The target is a DUF2384 domain-containing protein from Halieaceae, possibly a single domain of it. Its site is mostly helical, a hydrophobic surface bordered by acidic residues and arginines, and the binder is a 117-residue nanobody.

Target sequence: MNQTAPVRSDEAIVTGALLEAGSELGLTLAELAVAVGVSTASMKNYSRGAALLSSPKALELALGLVRVYRSLYAIVGGNRAQMQHWMRTPNHHLRNEAPSDLVSRYEGLALVNHYLDGMRGRL

Starting nanobody: QWQLVESGGGLVQAGGSLRLSCTASGFTLSNAVTGWYRQTAGNEREWVAFIMASGKTNYADSVKGRFTISRDNAKNTVYLQMNSLKPEDTAVYYCAALDMDTLRISWGQGTPVTVSS

In silico complex, binder last:
């Protein structure tokens, strides 16, 4: 029997934050869906306010992406073009992969955040 | 102690307006994603509007064009201006904030809004 966990009251703000962070980082809804482990159809529903991200694992991954956005925002002063360029550019410090590709995997998301945490500390 | 306190709820006739306020203590809303949510009896909370640390805003389709979220950083307060109110806007309205550095989420106690026909 499939039982849905009770909806957590914080799911809405996390869903909204994910969608905004994804837009600012230049990630498509399809890329966001892969990153948090949901279908593209579900992510489209979230984007129009029809549903909320609800899986505990998906919420945790969403918070990780929000953190990527905030860290990068702080480093480049909120410049969307620079944030989006960084996300799409293979990075020698990140196994020669683009951060947009890395965040689709759990360990890649952690790697990107760890790297950005180090860069924020230098500021 | 991190706290959010809502105010401004009440009884209003359809077509009227209210402005809700959400004031934070213990953390700064300029470093948070802050949102307004509402809950009707017997239903789950639904997202209404949010404002990012950057100041960017987003709205649920059901309130676009009628509701406006804004922030006053000097007062550490987020507002929800609700215009052209309808009976279906009747709910308890909650403020919530996600601190971007700690990812901690705080919730207010809720402020009831009743829109009479």
């Amino acid at each position: 029997m499939n039982q849905t966990a009770p909806v957590r009251s914080d799911e809405a703000i996390v869903t909204g934050a994910l969608l905004e962070a994804g837009s600012e980082l230049g990630l498509t809804l399809a890329e966001l869906a892969v990153a948090v482990g949901v279908s593209t159809a579900s992510m489209k529903n979230y984007s129009r306010g029809a549903a909320l991200l609800s899986s505990p694992k998906a919420l945790e991954l969403a918070l990780g992406l929000v953190r990527v956005y905030r860290s990068l925002y702080a480093i480049v002063g909120g410049n969307r073009a620079q944030m989006q360029h960084w996300m799409r550019t293979p990075n020698h410090h990140l196994r020669n992969e683009a951060p947009s590709d890395l965040v689709s995997r759990y360990e890649g998301l952690a790697l990107v955040n760890h790297y950005l945490d180090g860069m924020r500390g230098r500021l | 102690q991190w706290q959010l306190v809502e105010s401004g709820g009440g009884l209003v006739q359809a077509g009227g307006s209210l402005r809700l306020s959400c004031t934070a203590s213990g953390f700064t809303l300029s470093n948070a994603v802050t949102g307004w949510y509402r809950q009707t009896a017997g239903n789950e909370r639904e997202w209404v509007a949010f404002i990012m640390a950057s100041g960017k805003t987003n709205y649920a389709d059901s309130v676009k064009g009628r509701f406006t979220i804004s922030r006053d950083n000097a007062k550490n307060t987020v507002y929800l201006q609700m215009n052209s109110l309808k009976p279906e806007d009747t709910a308890v309205y909650y403020c919530a904030a996600l601190d971007m550095d700690t990812l901690r989420i705080s919730w207010g106690q809720g402020t009831p809004v009743t829109v009479s026909s």

All structures and binding outcomes here are computed, not measured. Numbering is sequential along each chain and follows no antibody scheme. Residues belong to the binder unless identified as the target's.

At the start, V33 in CDR1 and A96 and L98 in CDR3 gather around target I13, while the framework meets target S9, D10, A12 and I13. In CDR2, M52 lies against target E20 and K56 pairs with target E24. In CDR3, M100 covers target V66, Y69 and R70, and D101 pairs with target R120.

Relative to the starting design, V33→F is predicted to strengthen the association with the target. The phenylalanine keeps valine's contacts with target I13 and A17 and adds target G16. Glycine leaves a shallow space on a helix, which a flat ring plausibly fills better. In the framework, W107 gains a hydrogen bond to target D10, while Y37 loses one to the target's backbone. This variant becomes the working design.

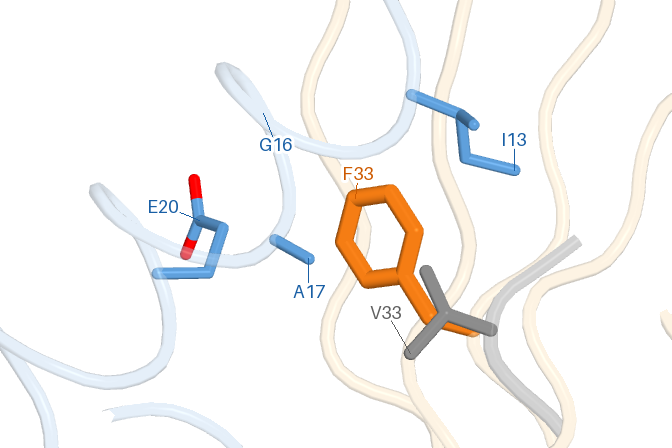
V33→F beside target I13, G16, A17 and E20, with the old side chain gray, the new one orange and target residues blue. In every panel, a dashed line is a polar contact in that particular model; the text counts only contacts that most of the models share.

Once F50→L/M100→F/L103→R is in the sequence, predicted affinity is about the same. In CDR2, L50 meets target E20, where F50 has no steady contact. F100 keeps target V66 but trades target Y69 for R70, and R103 adds a salt bridge to target E60 while staying against target L63. The new contacts bring no net benefit, and the changes are not kept.

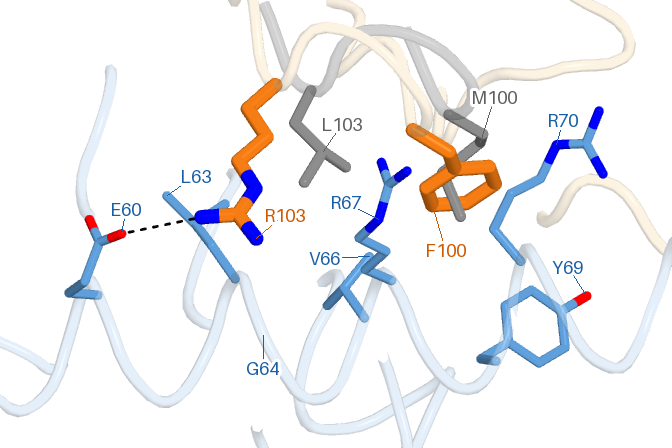
M100→F/L103→R with target E60, L63, V66, Y69 and R70.

For M52→L/L98→Y/I105→W, the prediction is greatly impaired binding. No reliable bound arrangement emerges, so the new contacts are unknown. In the working design, M52 touches target E20 and Y69, and both L98 and I105 lean on target I13. Larger rings in CDR3 may crowd that helix, though the CDR2 change could also matter. The working design stands.

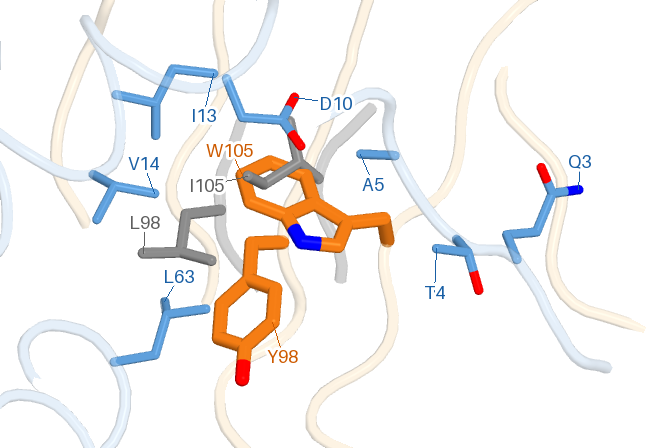
L98→Y/I105→W near target D10, I13, V14 and L63.

With F33→T/D101→G, the binder is expected to hold the target far less tightly. Threonine only grazes target I13 and A17 and loses target G16, while glycine at 101 gives up a backbone hydrogen bond with target R70. Both the missing ring and a more flexible CDR3 are plausible causes, and neither change is retained.

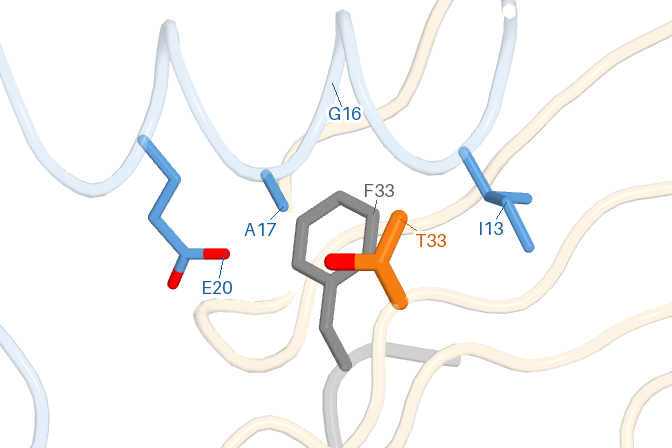
F33→T facing target I13, G16, A17 and E20.

Compared with the working design, T28→A/N58→L weakens the modelled association. Position 28 in CDR1 has no steady target contact with either side chain, and position 58 in CDR2 loses only a faint touch on target E20. The contacts do not explain the decline, and the variant is dropped.

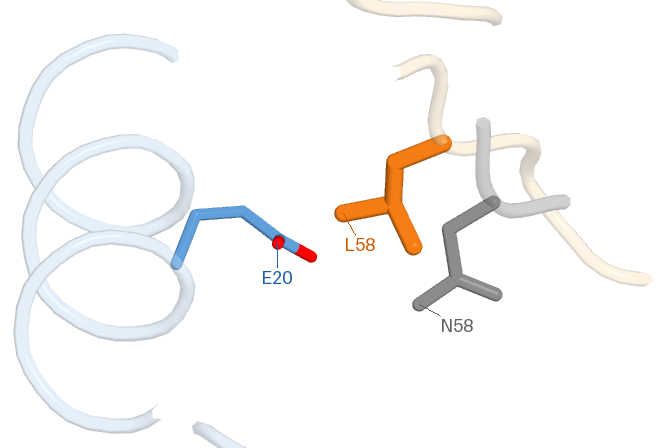
N58→L and target E20.

With A96→Y/I105→K in place, computed affinity is lower. Y96 makes fuller contact with target I13 than alanine does, and K105 forms a salt bridge with target D10 while still touching target I13. Elsewhere in CDR3, however, M100 leaves target V66, and the framework picks up target R48 and L52. The added bulk may seat the binder less favorably. Neither change is carried forward.

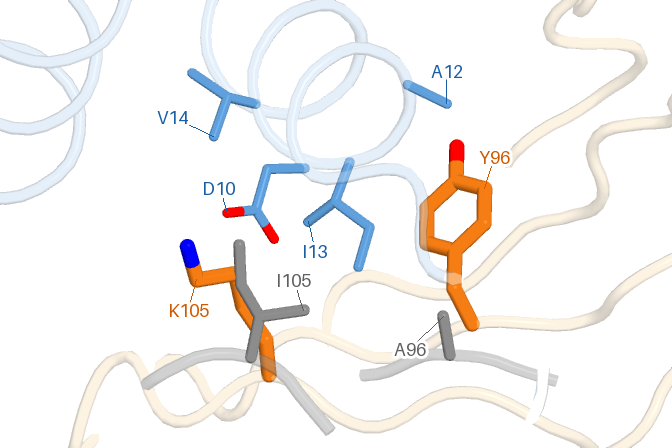
A96→Y/I105→K alongside target D10, A12, I13 and V14.

The prediction for K56→S/I105→A is essentially unaltered binding. Serine gives up the salt bridge to target E24, and alanine only brushes target D10 and I13, while A96 settles against target I13. The long side chains seem dispensable, unless opposing effects cancel. The working design stays as it is.

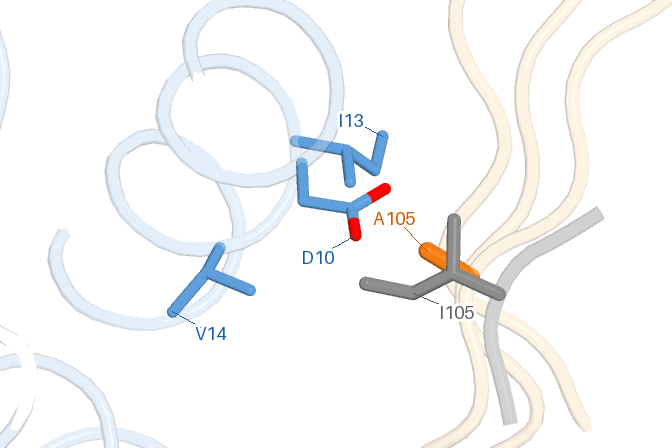
I105→A next to target D10, I13 and V14.

With M100→L/I105→A, the binder is predicted to bind far more tightly. L100 rests against target R70, where methionine touches target V66 and Y69, and A105 keeps target D10 but releases target I13. F33 moves from target I13 and G16 to Y69, and F50 takes up target I13. These CDR3 changes may let the whole face settle better, though neither is tested alone. Both enter the working design.

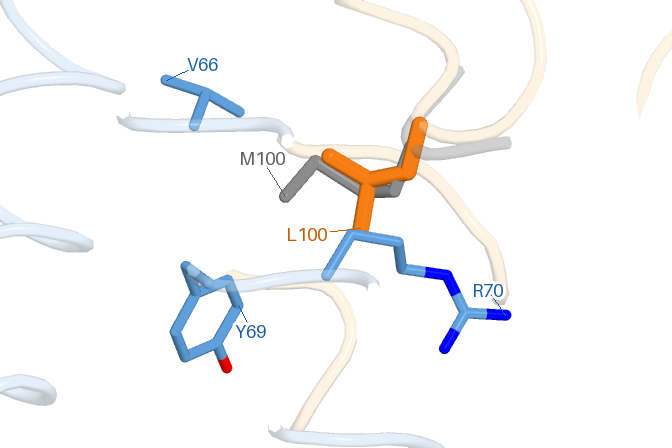
M100→L among target V66, Y69 and R70.

Against this working design, F33→I/F50→T/L100→P sharply weakens the predicted association, leaving no dependable placement on the target. The variant removes the ring touching target A17 and Y69 and the ring spanning target I13, G16, A17 and E20. It also puts a backbone-restricting proline where leucine meets target R70. Any of these could be costly, and none is kept.

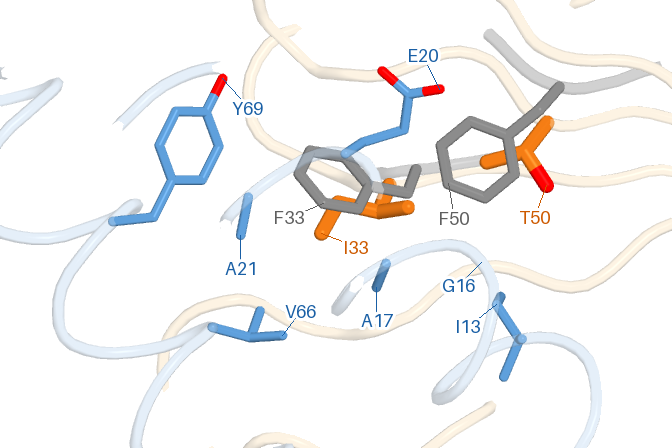
F33→I/F50→T with target I13, G16, A17, E20 and Y69.

Once K56→R/L98→Y is introduced, expected affinity is much lower, and the complex cannot be modelled with confidence. Arginine preserves the charge that K56 offers target E20 and E24, whereas tyrosine puts a large, polar-tipped ring where L98 meets target L63. That makes tyrosine the likelier cause, although it is not isolated. The variant is set aside.

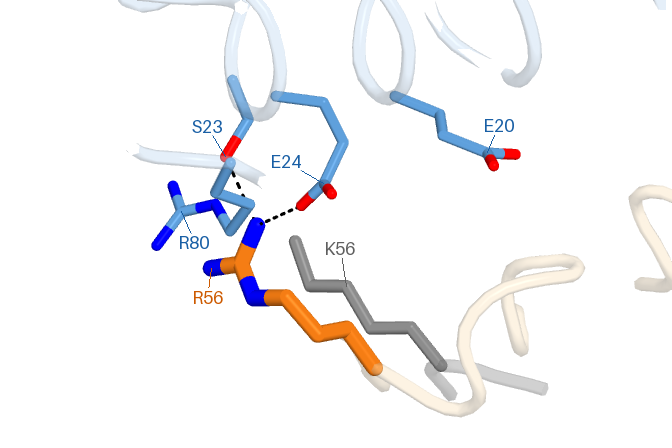
K56→R near target E20, S23, E24 and R80.

Modelling N31→S/A53→V/K56→S gives improved binding. In CDR2, V53 reaches target Y69 and Y73, where alanine makes no steady contact. S56 replaces the salt bridges to target E20 and E24 with a hydrogen bond to target E20, and S31 in CDR1 loses the hydrogen bond to target R70. F33 leaves target Y69 for I13, G16 and E20. Covering the tyrosines may outweigh the polar losses, but the credit belongs to the set, which joins the working design.

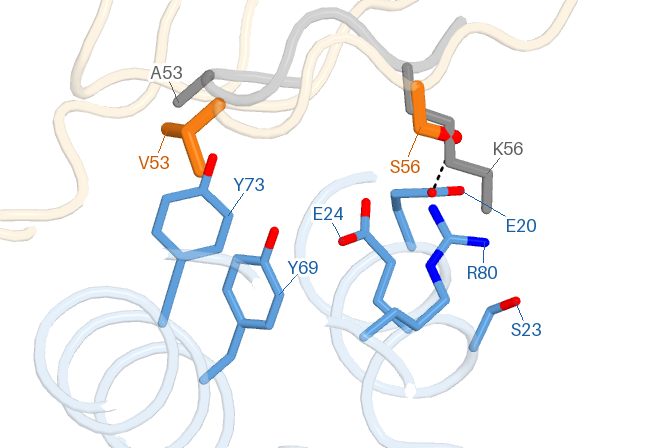
A53→V/K56→S with target E20, E24, Y69 and Y73.

With S56→Y/L98→Y/A105→N, the binder is computed to bind far less tightly, and its position on the target is uncertain. The changes replace the serine bonded to target E20, the leucine between target I13 and L63, and the alanine near target D10. Each new side chain is larger, so crowding is a reasonable guess. The working design is unchanged.

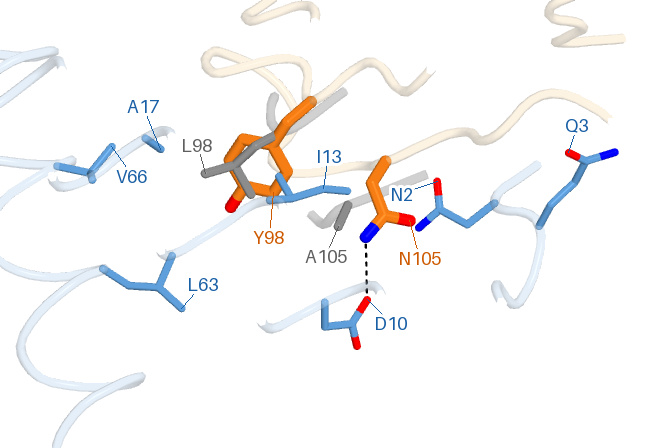
L98→Y/A105→N beside target D10, I13, A17, L63 and V66.

Relative to the working design, S31→N/L100→M weakens the predicted association. Both restore starting residues, yet N31 does not recover its hydrogen bond. M100 touches target V66 and R70 and adds a backbone hydrogen bond with the latter, but neither it nor V53 now reaches target Y69. Uncovering that tyrosine may be the cost, and S31 and L100 remain.

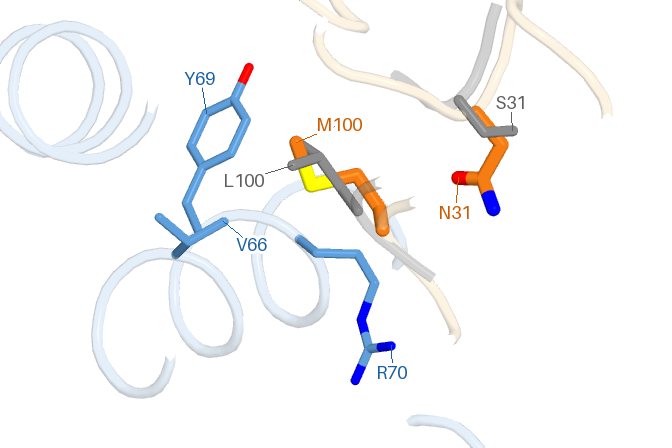
S31→N/L100→M around target V66, Y69 and R70.

Once F33→I/L103→V is in the sequence, modelled affinity is much lower, with no trustworthy bound structure. Isoleucine removes the ring lying along target I13, G16, A17 and E20, and valine shortens the CDR3 side chain that reaches target L63. Both could thin the hydrophobic contact, and both are discarded.

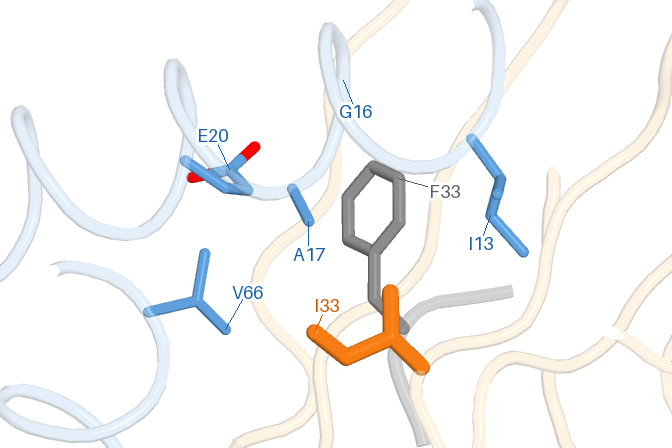
F33→I with target I13, G16, A17, E20 and V66.

For V53→R, the prediction is severely impaired binding. Arginine keeps target Y73 but loses target Y69. In CDR3, L100 also leaves target Y69 and L98 leaves target L63, while the framework gains contacts around target G49. A long, charged side chain apparently fits poorly against the tyrosines and disturbs the wider interface. V53 stays.

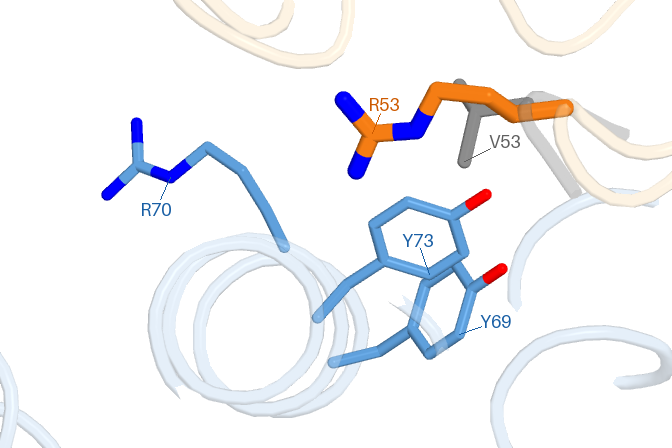
V53→R facing target Y69, R70 and Y73.

With M52→F/R104→S, the binder is expected to bind much less tightly. F52 keeps methionine's contacts with target E20, A21 and Y69 and adds target E24, but the binder shifts: S54 loses target Y73, L98 loses target L63 and L100 loses target V66. Position 104 in CDR3 has no steady contact either way, so the rigid ring is the more obvious suspect, though unproven. Neither change is adopted.

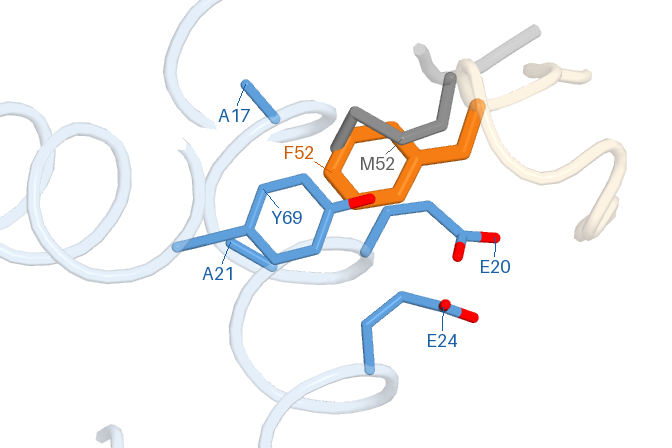
M52→F among target A17, E20, A21, E24 and Y69.

On its own, F33→I greatly weakens the computed association relative to the working design. Isoleucine holds target A17 but loses target I13, G16 and E20. L100 also leaves target V66, and D101 loses its salt bridge to target R70. New hydrogen bonds elsewhere do not compensate. Hydrophobicity alone seems insufficient here without the ring's breadth, and F33 is retained.

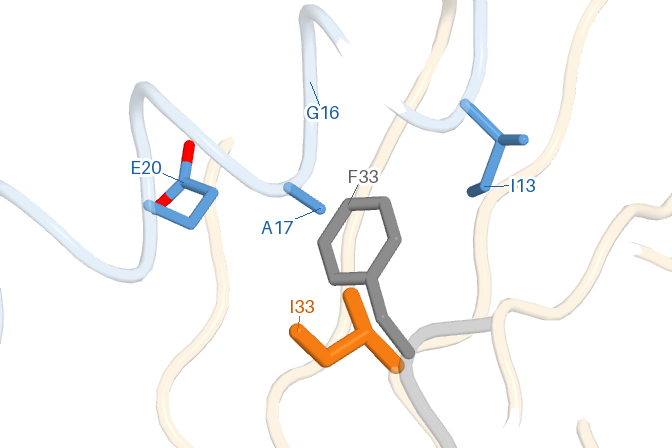
F33→I against target I13, G16, A17 and E20.

With S54→D/A96→W/L103→Y in place, predicted affinity is far lower, and no convincing complex emerges. S54 in CDR2 hydrogen-bonds to target E24, which aspartate would probably repel. Tryptophan and tyrosine add bulk where A96 meets target I13 and L103 meets target L63. These possible causes cannot be separated, and the variant is not kept.

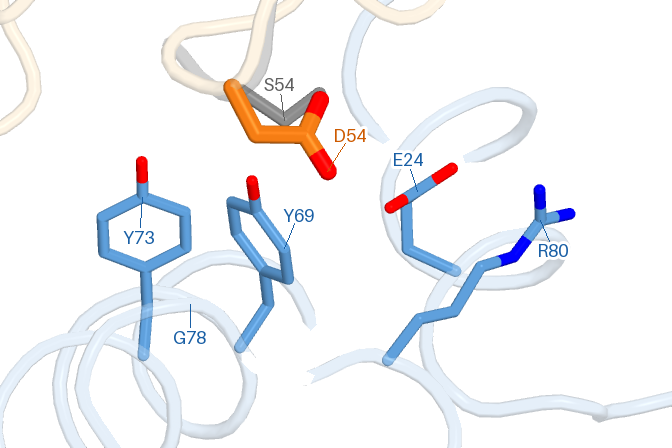
S54→D near target E24, Y69, Y73 and R80.

The best design overall carries N31→S/V33→F/A53→V/K56→S/M100→L/I105→A. It is predicted to bind far better than the start, and its interface is modelled with confidence.

Final sequence: QWQLVESGGGLVQAGGSLRLSCTASGFTLSSAFTGWYRQTAGNEREWVAFIMVSGSTNYADSVKGRFTISRDNAKNTVYLQMNSLKPEDTAVYYCAALDLDTLRASWGQGTPVTVSS

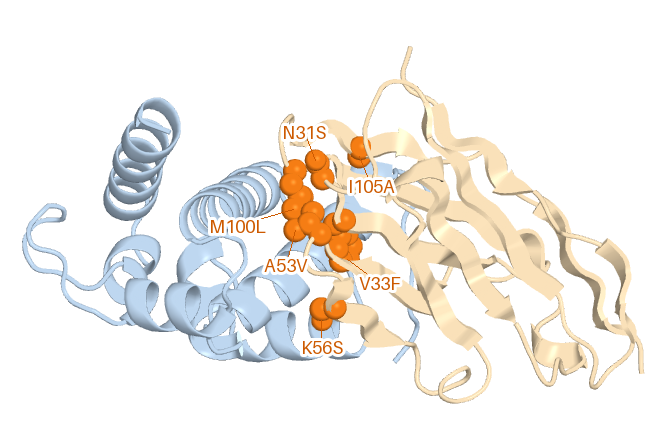
The final complex, with the target pale blue, the binder pale orange and side chains that differ from the start as orange spheres.

The predictions favor a closely fitted hydrophobic center on the binder. The firmest evidence supports phenylalanine at 33, lying across target I13, G16, A17 and E20, and a compact nonpolar residue such as valine at 53, against target Y69 and Y73. Combined changes also support leucine at 100, over target V66, Y69 and R70, together with alanine at 105. Flexible M52, small A96, and leucines at 98 and 103 complete the surface. At the rim, S54 and S56 hydrogen-bond to target E24 and E20 respectively, D101 pairs with target R70 and R120, and framework Y37 and W107 cover target S9, A12 and I13.

The predictions disfavor smaller branched residues at 33 and arginine at 53. Aromatic rings at 52, 96 and 98 appear only in variants that fare worse, though always alongside other changes. Variants adding salt bridges to target D10 or E60 bring no predicted gain, so fitting the shape of these helices appears to matter more than adding charge pairs.